Designing a nanobody against a DUF2237 domain-containing protein

This site on a DUF2237 domain-containing protein poses a mixed chemical problem. A helix and neighboring loops expose greasy side chains among acids, amides and backbone groups, so a binder must cover nonpolar surface without stranding polar atoms. All structures and binding effects here are model predictions, not experimental findings.

Target sequence: MPTTEPQKAPSRNVLGQPLATCGREPTNPTTGFYRDGCCNTGPQDLGLHTICCIVDEPFLAASKALGNDLSTPRPEFGFEGLKPGDRWCVCAARWLQVQQAGAACPVVLEATHEETLQIVPFEILIQYAVIPDQLH

Starting nanobody: EVQLLESGGGEVQPGGSLRLSCAASGFTFSSYVMSWYRQAPGKQREWVSVIYPSGYPYYAESVKGRFTISRDNAKNTLYLQMSSLRAEDTAVYYCAKFPSPSDPSSSQYWGQGTLVTVKP

Predicted starting complex, target first:
């Protein structure tokens, strides 16, 4: 029988809505701590891989310089390296580190797990939301 | 000298409507993300809605489909149209100015709030 623990409560995003899939395109790398395309988390996810990011070149470069290299392939871990435009469930503390360095990437709020708010204040996170103003 | 002055609160029957306003001054209103929060007695302040300079909004799940946030950048005014009000919407509603990423010294500012009471 499944049990609901506080860290395993219903998956909600930072808006209080059901957590959406982060990576849905066939060419996007399979993301998420559980490799299911969602930025879900649980007791084993010590890094809180909860922020759905659309990575870009400044973010990848800054991440590498700060000791979190997301661009170099690691075949031994099944990781092909990220390219600009990829969607990835990034460790919340690492995203904040890069934000503080001035190179934060856009985030998809609908696909960003609510546990992110334990690390990143909502008023900071929302500033980097992908919104459809470029569609008009 | 940022000032945010909420108005439009009052008593309303369940299912009723109210429109809240927030008059802003002391900053370039059109450049900032603006938001509404609320705080019911004995509870923590909770996020209600946010609106970007472009007019794009987000809503908390509890109000989505019932509340509409809007802004008039020419009048430096933020609005919250509330409809289908329920007893659980009773709270003090606060207008908030979010910090700007382009100004690291900017701070989040709050108004004094306006009380909305939905009679049981």
């Amino acid at each position: 029988m499944p049990t609901t623990e506080p860290q395993k409560a219903p998956s909600r995003n930072v808006l209080g809505q059901p957590l959406a899939t982060c990576g849905r395109e066939p060419t996007n790398p399979t993301t998420g701590f559980y490799r299911d395309g969602c930025c879900n988390t649980g007791p084993q996810d010590l890094g809180l891989h909860t922020i759905c990011c659309i990575v870009d070149e400044p973010f990848l470069a800054a991440s590498k310089a700060l000791g979190n290299d997301l661009s170099t392939p690691r075949p031994e871990f099944g990781f092909e390296g990220l390219k600009p435009g990829d969607r990835w469930c990034v460790c919340a503390a690492r995203w904040l580190q890069v934000q503080q360095a001035g190179a934060a990437c856009p985030v998809v709020l609908e696909a960003t797990h609510e546990e992110t708010l334990q690390i990143v204040p909502f008023e900071i996170l929302i500033q980097y939301a992908v919104i459809p103003d470029q569609l008009h | 000298e940022v000032q945010l002055l909420e108005s439009g609160g009052g008593e309303v029957q369940p299912g009723g409507s109210l429109r809240l306003s927030c008059a802003a001054s002391g900053f370039t209103f059109s450049s900032y993300v603006m938001s509404w929060y609320r705080q019911a007695p004995g509870k923590q302040r909770e996020w209600v809605s946010v609106i970007y300079p472009s007019g794009y909004p987000y809503y908390a799940e509890s109000v989505k489909g019932r509340f509409t946030i809007s802004r008039d950048n020419a009048k430096n005014t933020l609005y919250l149209q509330m409809s289908s009000l329920r007893a659980e919407d009773t709270a003090v509603y606060y207008c908030a100015k979010f910090p700007s990423p382009s100004d690291p010294s900017s701070s989040q500012y709050w108004g004094q709030g306006t009380l909305v009471t939905v009679k049981p």

Numbering runs sequentially along each chain, without an antibody scheme. Each variant is made from the working design, the best so far.

Problem: S54H changes a CDR2 serine that grazes target I131, and P101R changes a CDR3 proline resting on target Q127. Is predicted binding improved or weakened?

Solution: Improved, and both edits are kept. H54 only brushes target I131 and D133, while R101 lies against Q127 and Y128 and hydrogen-bonds to Q127 through its own backbone. The contacts point to arginine, though this pair cannot settle the credit.

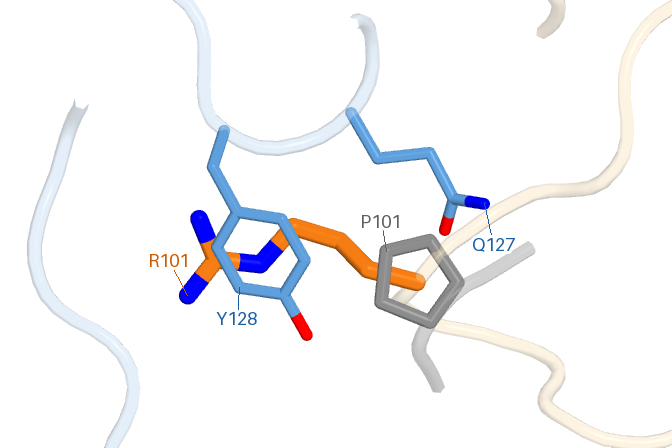
P101R, with the old side chain gray, the new one orange, and target Q127 and Y128 blue. These views use one predicted model apiece and draw its polar contacts as dashes; only those that persist from model to model count as bonds in the text.

Problem: Y58N replaces a CDR2 tyrosine that touches target L15, L109 and I131 and hydrogen-bonds to E110 and the V130 backbone. F98M replaces a CDR3 ring against target F122, E123 and I126. How does predicted affinity compare with the working design's?

Solution: It falls far short, and the nanobody cannot be placed reliably. Removing both rings probably costs nonpolar packing, but their effects cannot be separated.

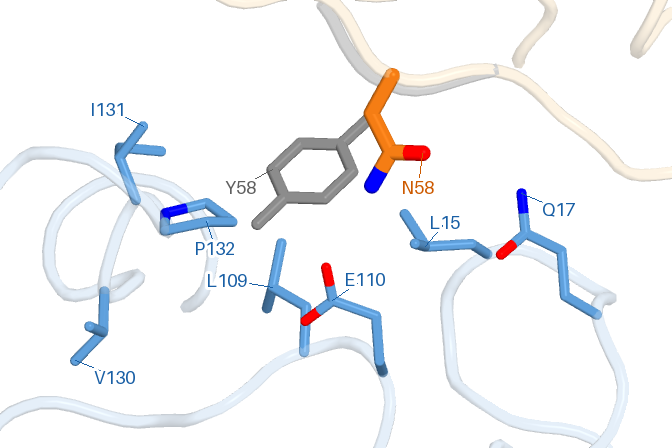
Y58N, overlaid on the earlier pose near target L15, L109, E110 and I131.

Problem: Y56 in CDR2 lies against target I131 and P132. Is modelled binding worse or better with Y56I?

Solution: Far worse, with no dependable binding geometry. Isoleucine is hydrophobic, but its branched shape may be a poor substitute for a flat ring against proline.

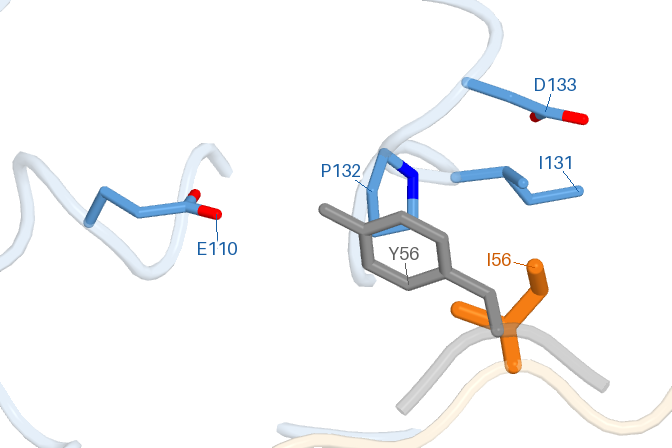
Y56I beside target I131 and P132.

Problem: V50L lengthens a CDR2 side chain touching target I126. Is this a predicted improvement or regression in binding?

Solution: An improvement, and L50 joins the working design. It reaches target F122 as well as I126, and binder V33 in CDR1 now meets I126 too. The extra carbon plausibly fills space beside the helix.

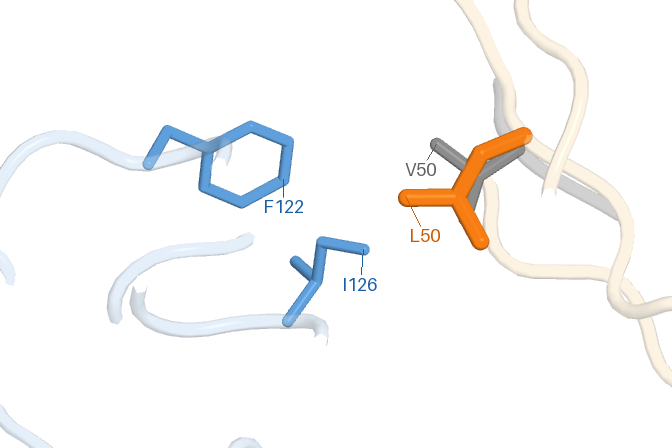
V50L beside target F122 and I126.

Problem: R101P restores proline where arginine contacts target Q127 and Y128 and hydrogen-bonds with Q127. How does computed affinity compare?

Solution: It falls short, so R101 stays. Proline still touches Q127 but loses Y128 and the hydrogen bonds. This isolates a benefit of arginine, probably from its reach and its backbone NH, which proline lacks.

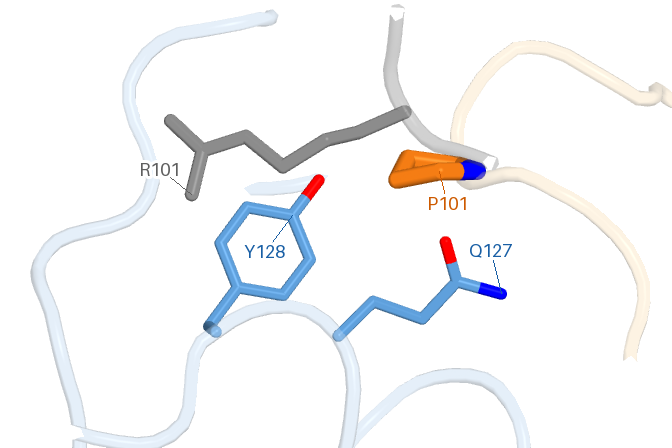
R101P beside target Q127 and Y128.

Problem: Y58F removes the hydroxyl that bonds to target E110, keeping the ring that meets L15, L109 and I131. R101Y replaces the arginine at target Q127 and Y128. Is predicted binding worse or better?

Solution: Far worse, and no trustworthy complex emerges. The missing hydroxyl, a rigid ring at position 101, or both could be responsible.

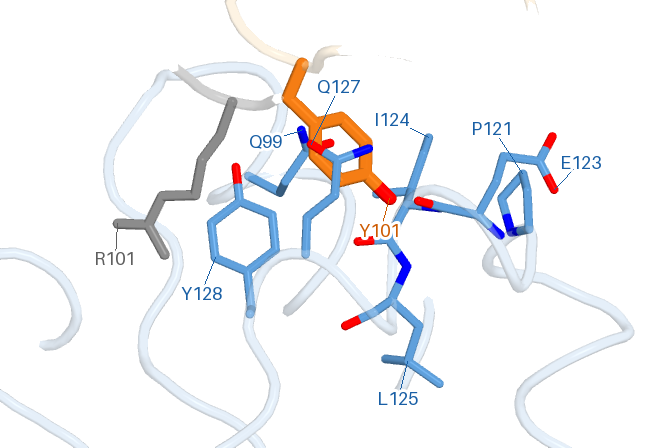
R101Y, overlaid on the earlier pose near target E123, Q127 and Y128.

Problem: F98K puts lysine where phenylalanine covers target F122, E123 and I126. Does modelled binding improve or regress?

Solution: It regresses sharply, leaving the placement uncertain. Lysine could in principle pair with E123, but this patch appears to need a broad nonpolar face more than an opposite charge.

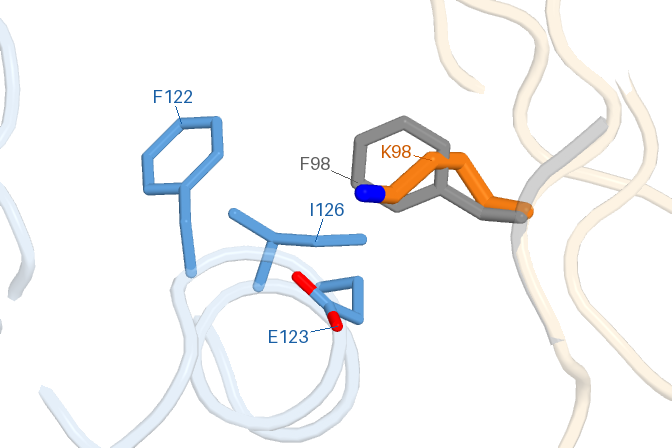
F98K, overlaid on the earlier pose near target F122, E123 and I126.

Problem: Y56L replaces the ring on target I131 and P132, while Q108Y enlarges a CDR3 residue that just skims target E123. How does expected affinity compare?

Solution: It falls far below the working design's, with no reliable contacts to read. Losing the Y56 ring is a plausible cause, given Y56I, but Q108Y may contribute.

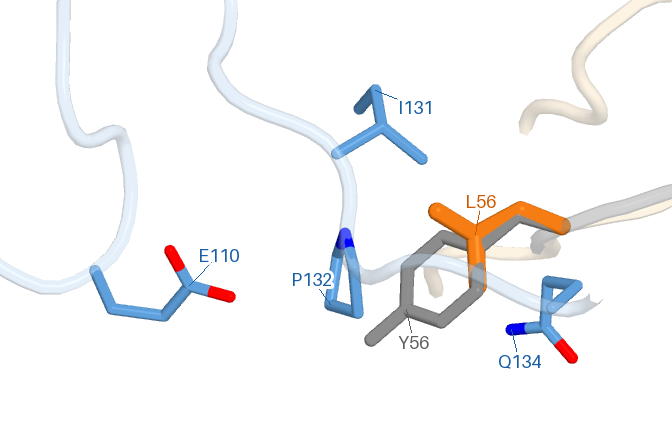
Y56L, overlaid on the earlier pose near target I131 and P132.

Problem: Binder H54 now rests against target I131 and Q134. Is predicted binding worse or better with H54N?

Solution: Better, and N54 is carried forward. It trades those contacts for a hydrogen bond to the backbone of target P132. A compact amide seems to suit this loop better than histidine's ring.

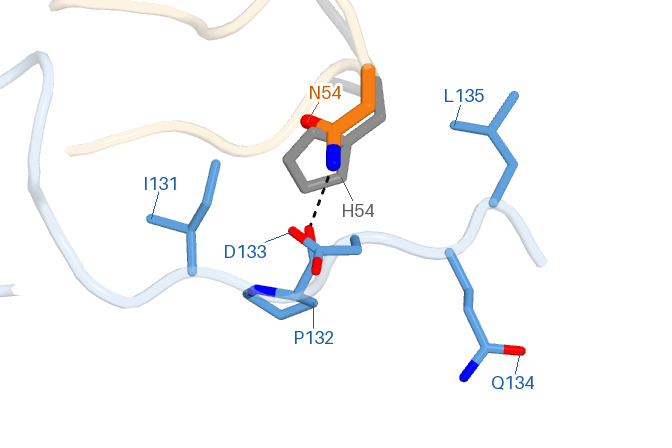
H54N beside target I131, P132, D133 and Q134.

Problem: P99Q changes a CDR3 proline that touches target E123 and hydrogen-bonds through its backbone to Q127. Is computed binding improved or weakened?

Solution: Greatly weakened, with no convincing bound arrangement. Glutamine could make the same backbone bond, so proline's contribution may be to hold the loop in shape.

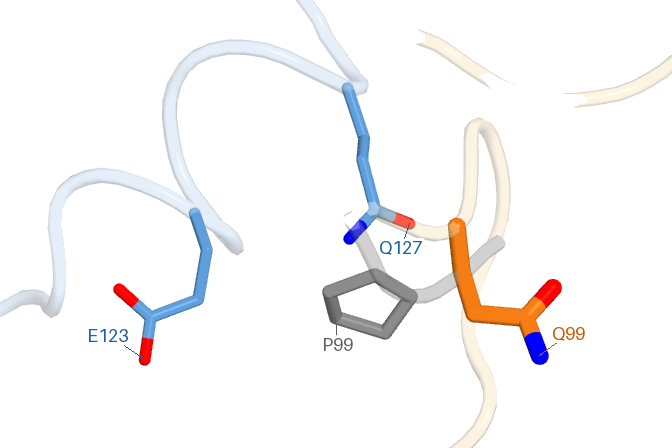
P99Q, overlaid on the earlier pose near target E123 and Q127.

Problem: Y56R puts a long, charged side chain where tyrosine meets target I131 and P132. How does predicted affinity compare?

Solution: It falls far short, and the binding geometry is unresolved. Although target D133 is nearby, a flexible cation apparently cannot replace the aromatic surface.

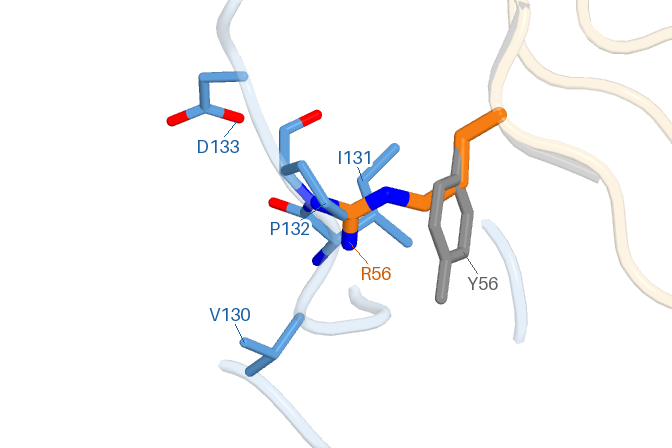
Y56R, overlaid on the earlier pose near target I131, P132 and D133.

Problem: N54I removes the amide bonded to target P132. Y58K replaces the tyrosine that covers target L15, L109 and I131 and bonds to E110. Is modelled binding worse or better?

Solution: Far worse, without a dependable complex. Isoleucine's side chain cannot hydrogen-bond and lysine lacks a ring, so either edit could be costly.

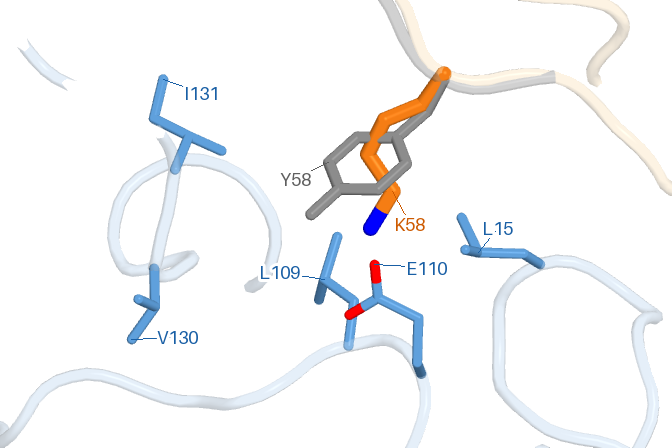
Y58K, overlaid on the earlier pose near target L15, L109, E110 and I131.

Problem: Y59R changes a CDR2 residue whose backbone hydrogen-bonds to target Q17. Is this a predicted improvement or regression in binding?

Solution: Neither; it performs about on par, and Y59 stays. R59 only grazes target L15 and Q17. The contacts do not explain why losing the bond costs so little.

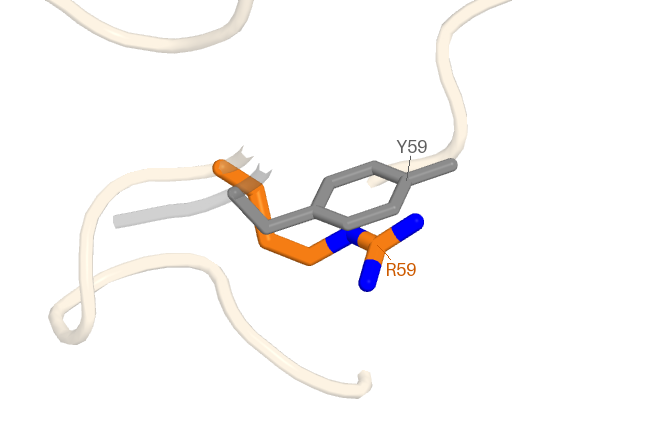
Y59R, with no target residue close enough to draw.

Problem: Y52W enlarges a CDR2 tyrosine that touches target I131 and hydrogen-bonds to the I126 backbone. How does computed affinity compare?

Solution: It falls short of the working design's. Tryptophan contacts target I126, A129 and I131, but the hydrogen bond disappears and binder Y58 loses touch with I131. The added bulk may disturb the neighboring fit.

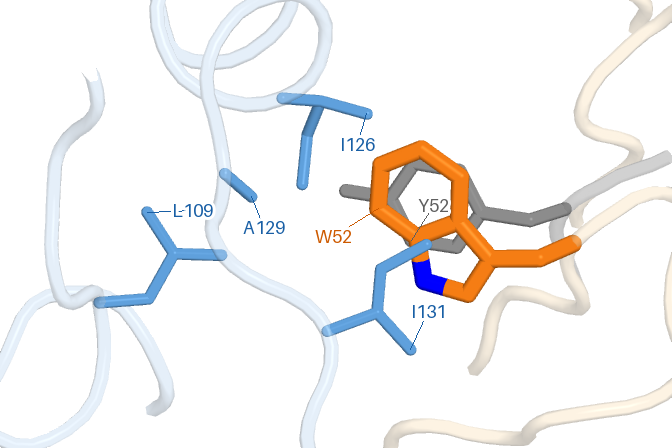
Y52W beside target I126, A129 and I131.

Problem: L50E puts an acid where leucine meets target F122 and I126. Y58P removes the tyrosine at target L15, L109, E110 and I131. Is predicted binding worse or better?

Solution: Far worse, with no reliable placement. Burying a charge is probably costly, and proline gives up the ring and hydroxyl while constraining the backbone. Neither edit can be blamed alone.

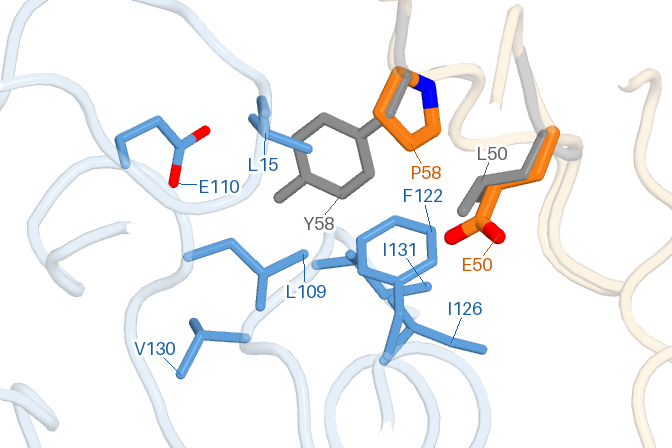
Y58P and L50E, overlaid on the earlier pose near target L15, E110, F122 and I126.

The best design overall carries V50L, S54N and P101R relative to the start. Its predicted binding is far better, and its interface is modelled with confidence.

Final nanobody: EVQLLESGGGEVQPGGSLRLSCAASGFTFSSYVMSWYRQAPGKQREWVSLIYPNGYPYYAESVKGRFTISRDNAKNTLYLQMSSLRAEDTAVYYCAKFPSRSDPSSSQYWGQGTLVTVKP

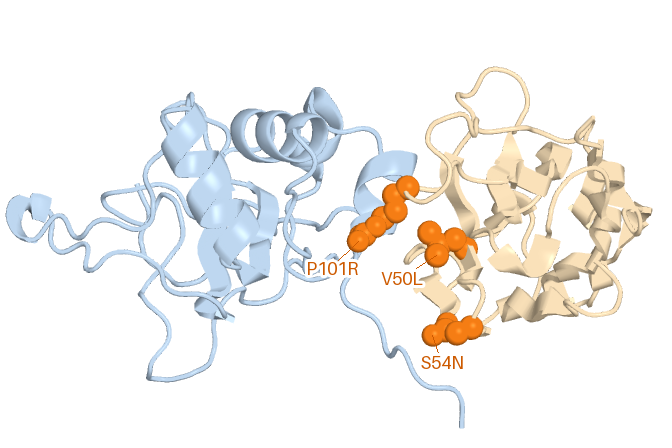
The whole final complex, with the target pale blue, the binder pale orange, and side chains that differ from the start as orange spheres.

Against the target's helix, the predictions favor nonpolar cover for F122 and I126, supplied by binder L50 and F98 with support from V33 and framework W47. Near target Q127, they favor proline at binder position 99 and arginine at 101, which also reaches Y128.

Along the target's loops, they favor an aromatic ring at binder position 56 and a small amide at 54. Tyrosines at 52 and 58 combine packing with hydrogen bonds, although Y58 is only ever edited alongside another residue. Binder Y59 and E61 add backbone bonds to target Q17 and L15, and position 59 tolerates arginine.

The predictions argue against branched aliphatic or positively charged replacements at 56, lysine at 98, glutamine at 99 and tryptophan at 52. On this surface, they favor close nonpolar fit and well-placed hydrogen bonds over simply putting a positive charge near a target acid.